Researcher: The target is the bacterial RNA polymerase-binding transcription factor DksA: MNQRQLRSIKKLLAAQRQELLAEAERTVVRMHTAAQNFADPTDRASLESDRNATLRIRDRERKLLAKIDLALERISDGTYGVCEECGEPISVDRLRARPVTTRCINCKAEQEAEERRKGNG

The starting nanobody is: DVQLVESGGGLVQAGGSLRLSCAASGFADKPVDAYWGRQAPGKGREWVSDIAQPTQYKYYASSVKGRFTISRDNAKNTLYLQMNNLKPEDTALYYCVKDPMAYYVNQRSVWGQGTQVTVSS

Modeller: Every structure and outcome here reflects a prediction of the interface rather than a laboratory measurement.

Researcher: Numbering each chain sequentially, what does the nanobody swap Y59H do in CDR2?

Modeller: Computed binding goes down. Tyrosine rests against the target's D93, R96 and A97, while the smaller histidine misses D93, which may explain the loss despite a new contact between binder Y104 and target R60. The starting design remains the template, the best so far and the basis for the next mutant.

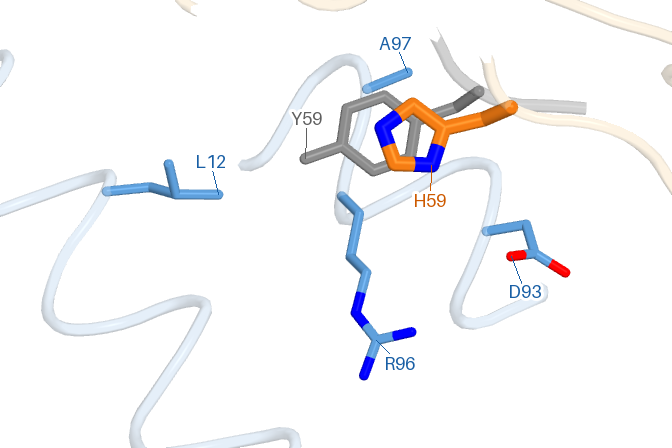
Y59H beside target D93, R96 and A97, with the old side chain gray, the new one orange and target residues blue. Each close-up shows one of several predicted models, with close polar atoms joined by dashes; a bond that most other predictions lack is treated as absent in the text.

Researcher: What about D33W in CDR1?

Modeller: Predicted affinity is lower. Aspartate forms a salt bridge with target R98, whereas tryptophan only grazes it. A small polar partner probably suits that arginine better.

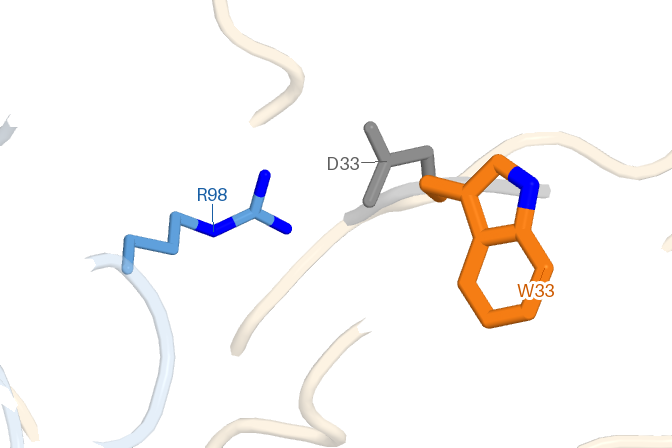
D33W beside target R98.

Researcher: And D99Q, Y103E and S109A together in CDR3?

Modeller: This mutant lowers computed binding. Binder position 99 trades its salt bridge with target K108 for a backbone hydrogen bond with R98. Alanine at 109 keeps the backbone bond to target E112 but loses serine's side-chain bonds to K108 and E112. Position 103 has no stable contact either way. The lost polar pairings are plausible causes, though no swap is isolated.

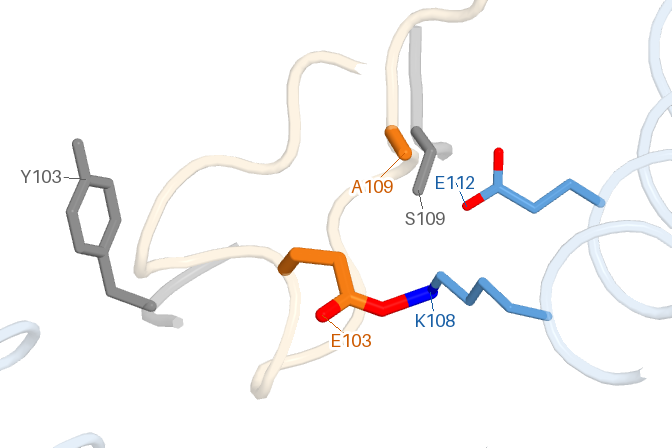
Y103E and S109A with target K108 and E112, the old binder overlaid on the new pose.

Researcher: How do Y59A, D99Y and R108N fare?

Modeller: Predicted affinity is about the same, so the template stays. Binder A59 retains only target D93, and N108 touches target E112 as arginine did. Y99 gives up target K108 to lie against R98 and hydrogen-bond with it. Elsewhere, binder W47, I51 and Y57 gain contacts while Y35 and Q53 lose theirs, so the changes may cancel.

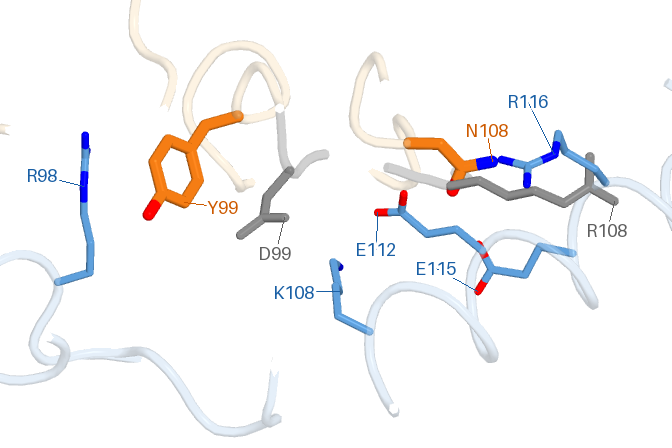
R108N and D99Y with target R98, K108 and E112.

Researcher: What happens with D33R, P54N and Y103F?

Modeller: Computed binding drops sharply, and the complex has no reliable predicted arrangement. Binder P54 and Y103 had little contact to lose. Replacing D33's salt bridge with a positive charge beside target R98 could cause repulsion, but the three effects cannot be separated.

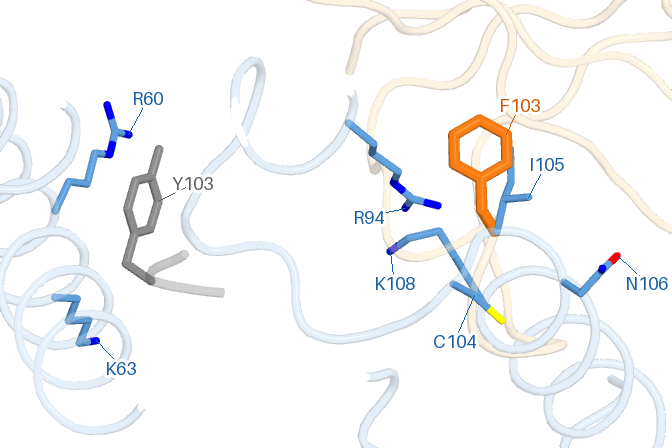
Y103F overlaid on the earlier pose, with target residues including R60 and K63.

Researcher: And S109Y alone?

Modeller: Predicted affinity is much lower. Tyrosine still hydrogen-bonds to target K108 but loses serine's bonds to E112. Binder D99 also loses its salt bridge to K108 and meets target R98 instead, suggesting that the ring disrupts this polar cluster.

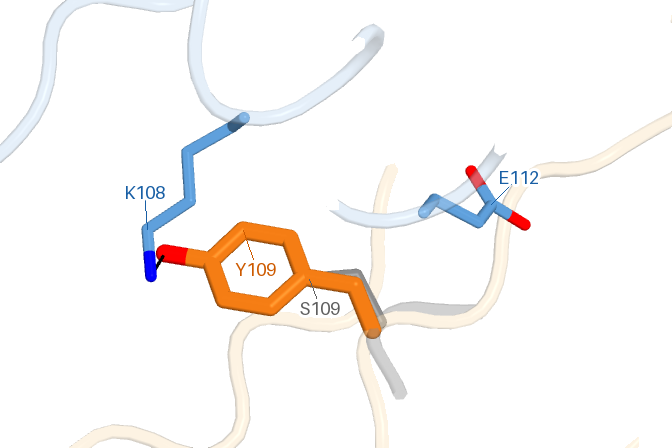
S109Y beside target K108 and E112.

Researcher: What comes of D33N, P54F and Y103G?

Modeller: Computed binding goes up, and this mutant becomes the template. Where proline only brushed target Q16, F54 lies along A15, Q16 and E19 on a helix. Binder N33 holds target R98 by a hydrogen bond instead of a salt bridge, and G103 skims target R60, K63 and K67. Binder Y104 gains contact with target R60, while Q53 loses its backbone bond to Q16. Covering the helix with a ring plausibly helps, but the gain belongs to the swaps as a group.

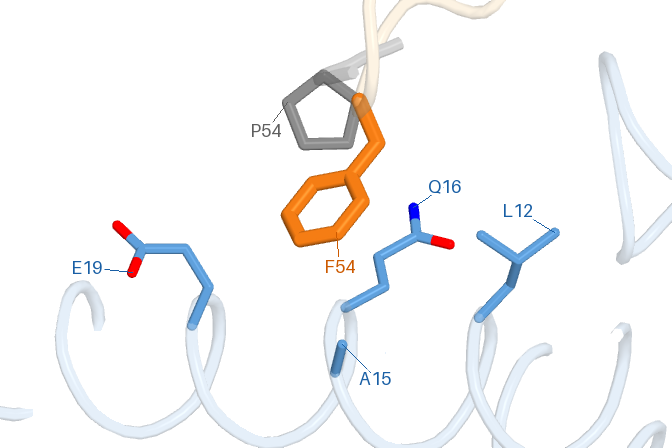
P54F beside target L12, A15, Q16 and E19.

Researcher: On that template, what does S109T do?

Modeller: It leaves predicted affinity essentially unchanged, and serine stays. In this template serine only lightly touches target K108 and E112. Threonine, also small and hydroxyl-bearing, just brushes K108.

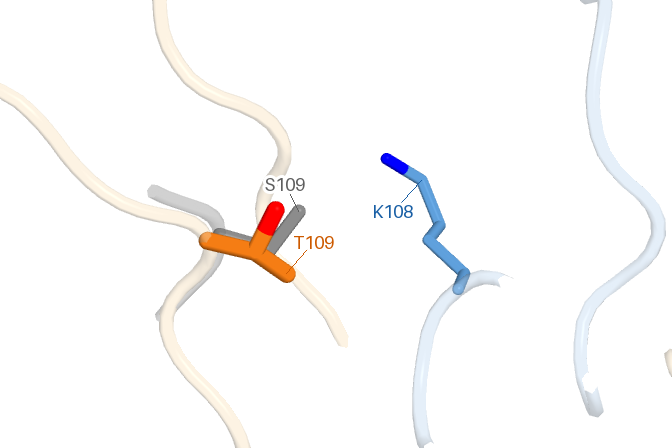
S109T beside target K108.

Researcher: How about F54L, Y59W and G103R?

Modeller: There is a large fall in computed binding, with no trustworthy pose to explain it. The swaps alter two rings that sat against the target and put a positive charge near its R60, K63 and K67. Any of these could contribute.

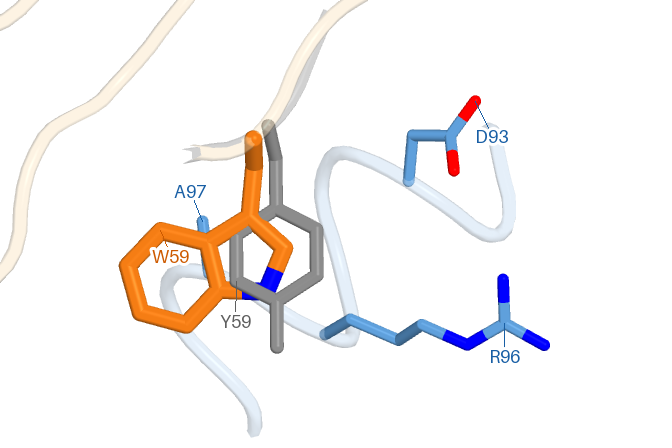
Y59W beside target D93, R96 and A97.

Researcher: And Y35N in CDR1?

Modeller: Predicted affinity is far lower. Tyrosine lay against target R98, and with asparagine the nanobody cannot be placed with confidence. Since this swap stands alone, the ring appears important, perhaps as a broad support for the arginine.

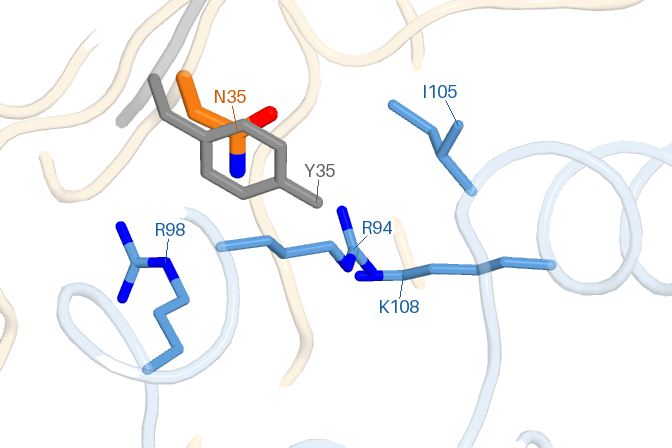
Y35N with target R94, R98, I105 and K108.

Researcher: What do A52R, F54I and V105D give?

Modeller: Computed binding goes down steeply. Binder A52 sat snugly on target A97, but arginine only grazes A97 and Q16. I54 loses phenylalanine's hold on the helix, and binder Y59 loses target D93. Position 105, previously unengaged, gains a salt bridge to target K67, apparently too little to offset the lost CDR2 packing.

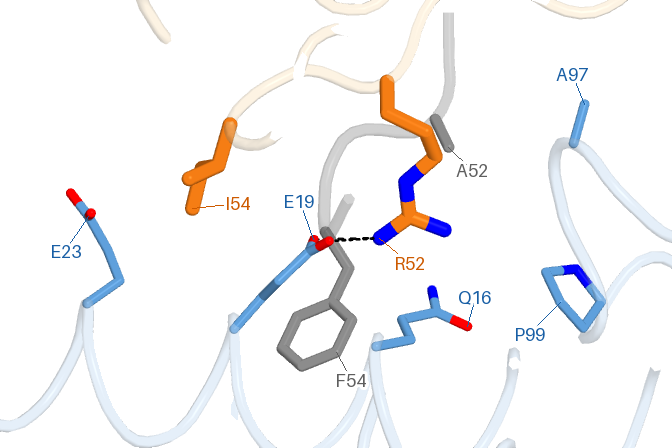
F54I and A52R with target Q16, E19 and A97, the old binder overlaid on the new pose.

Researcher: And D50Y, G103N and R108G?

Modeller: This mutant has much lower predicted affinity and no dependable pose. Binder G103 and R108 made only glancing contacts, while D50 pressed against target A97 and R98 and formed a salt bridge with the latter. Losing that acid is my suspicion, though it is not tested alone.

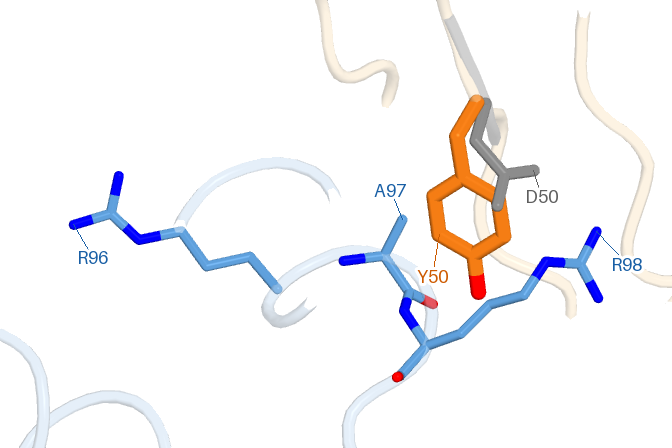
D50Y overlaid on the earlier pose, beside target R96, A97 and R98.

Researcher: What does G103Q do by itself?

Modeller: Computed binding goes down. Glutamine settles against target K63, L64 and K67, a surface glycine hardly reached, and binder Y104 and S109 gain contacts too. Those contacts do not explain the decline.

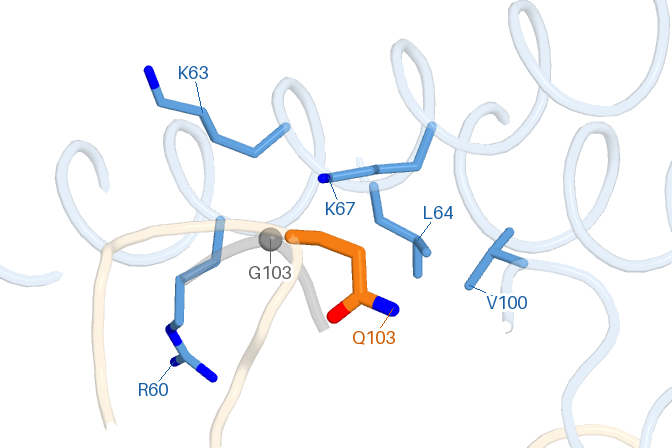
G103Q with target R60, K63, L64 and K67.

Researcher: How does S109K fare?

Modeller: Predicted affinity is far lower, and no convincing pose emerges. Serine sat lightly beside target K108 and E112, where a long, positive side chain may be crowded or repelled by K108.

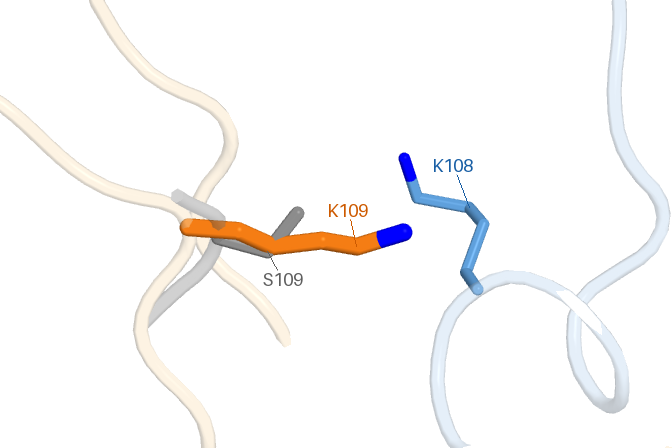
S109K overlaid on the earlier pose, beside target K108.

Researcher: What about the binder's R108L?

Modeller: Predicted affinity is higher, and the swap joins the template. Arginine only brushed target E115, whereas leucine nestles against E112, E115 and R116. It probably covers the carbon stems of those charged side chains while removing a positive charge near R116. Binder W47 also gains contact with target I105, and S109 regains its hydrogen bond to E112.

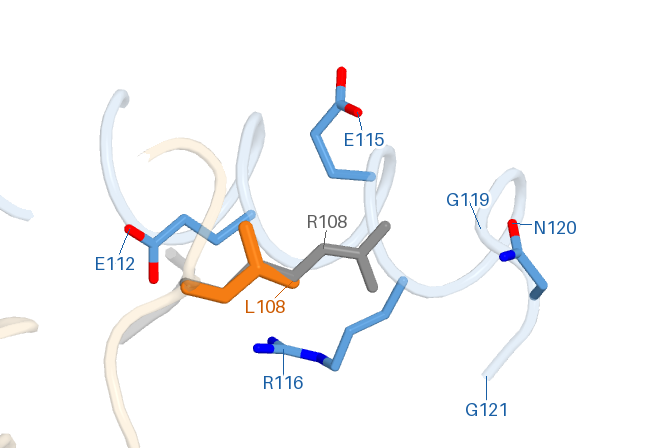
R108L beside target E112, E115 and R116.

Researcher: And D99A, A102W and S109K together?

Modeller: Computed binding falls greatly, leaving the pose uncertain. The swaps remove binder D99's salt bridge to target K108, enlarge the alanine resting on target L64, and replace the serine bonded to K108 and E112. S109K was damaging alone, so the other swaps' share is unknown.

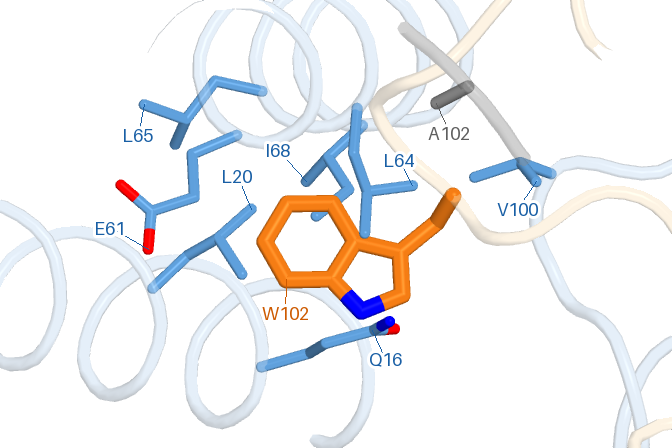
A102W overlaid on the earlier pose, with target residues including E61, L64 and L65.

Researcher: What happens with Y104D in CDR3?

Modeller: Computed binding holds about level, and the template is kept. Neither residue has a lasting target contact here. Binder Q53 gains a bond between its backbone and that of target A97, perhaps offsetting F54's lost contact with target A15 and E19.

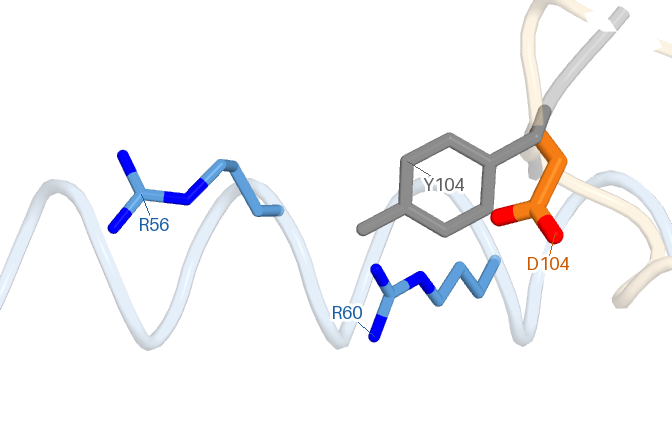
Y104D with target R56 and R60.

Researcher: And S109K alone, now that the template carries L108?

Modeller: Once more, predicted affinity is much lower, with no reliable pose. The hydroxyl that bonded to target K108 and E112 is gone, and the neighbouring leucine does not seem to make lysine acceptable.

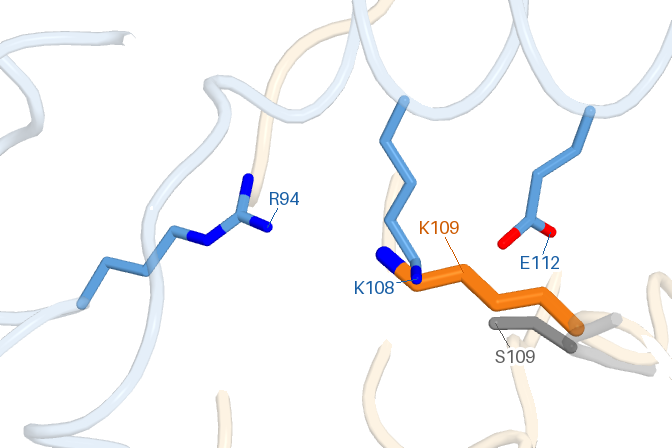
S109K overlaid on the earlier pose, with target R94, K108 and E112.

Researcher: Which design is best overall?

Modeller: The template carrying D33N, P54F, Y103G and R108L. Its predicted affinity is far higher than the starting design's, and its interface is modelled with confidence.

Its sequence is: DVQLVESGGGLVQAGGSLRLSCAASGFADKPVNAYWGRQAPGKGREWVSDIAQFTQYKYYASSVKGRFTISRDNAKNTLYLQMNNLKPEDTALYYCVKDPMAGYVNQLSVWGQGTQVTVSS

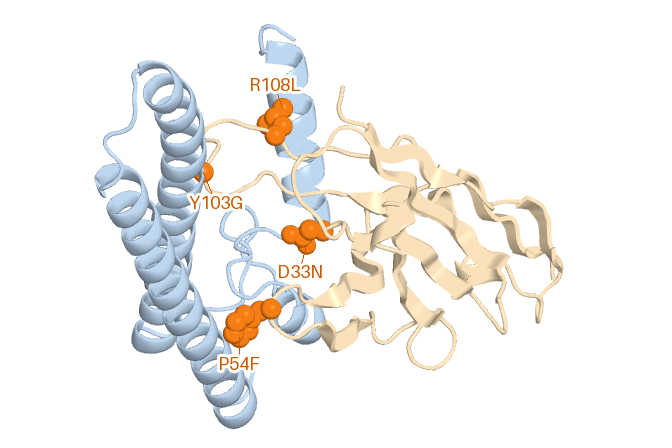
The whole final complex, with the target pale blue, the binder pale orange and side chains that differ from the start as orange spheres.

Researcher: What does this target want from a binder?

Modeller: The predictions favor surrounding target R98 with a small polar residue at binder position 33, tyrosine at 35 and aspartate at 50. Next to these, a compact A52 meets target A97, and Y59 spans target D93, R96 and A97.

On the target's helices they favor hydrophobic cover: leucine at binder 108 against E112, E115 and R116, and probably phenylalanine at 54 against L12, A15, Q16 and E19, though that swap is never isolated. Target K108 and E112 suit a small hydroxyl side chain at binder 109. Binder D99 also pairs with K108, although one combined mutant replaces it at no net cost. The nanobody's framework residues R45, W47 and W111 add contacts but are never varied.

The predictions argue against tyrosine or lysine at binder 109, tryptophan at 33, asparagine at 35, histidine at 59 and glutamine in place of G103. That last case shows that extra contacts need not raise computed binding.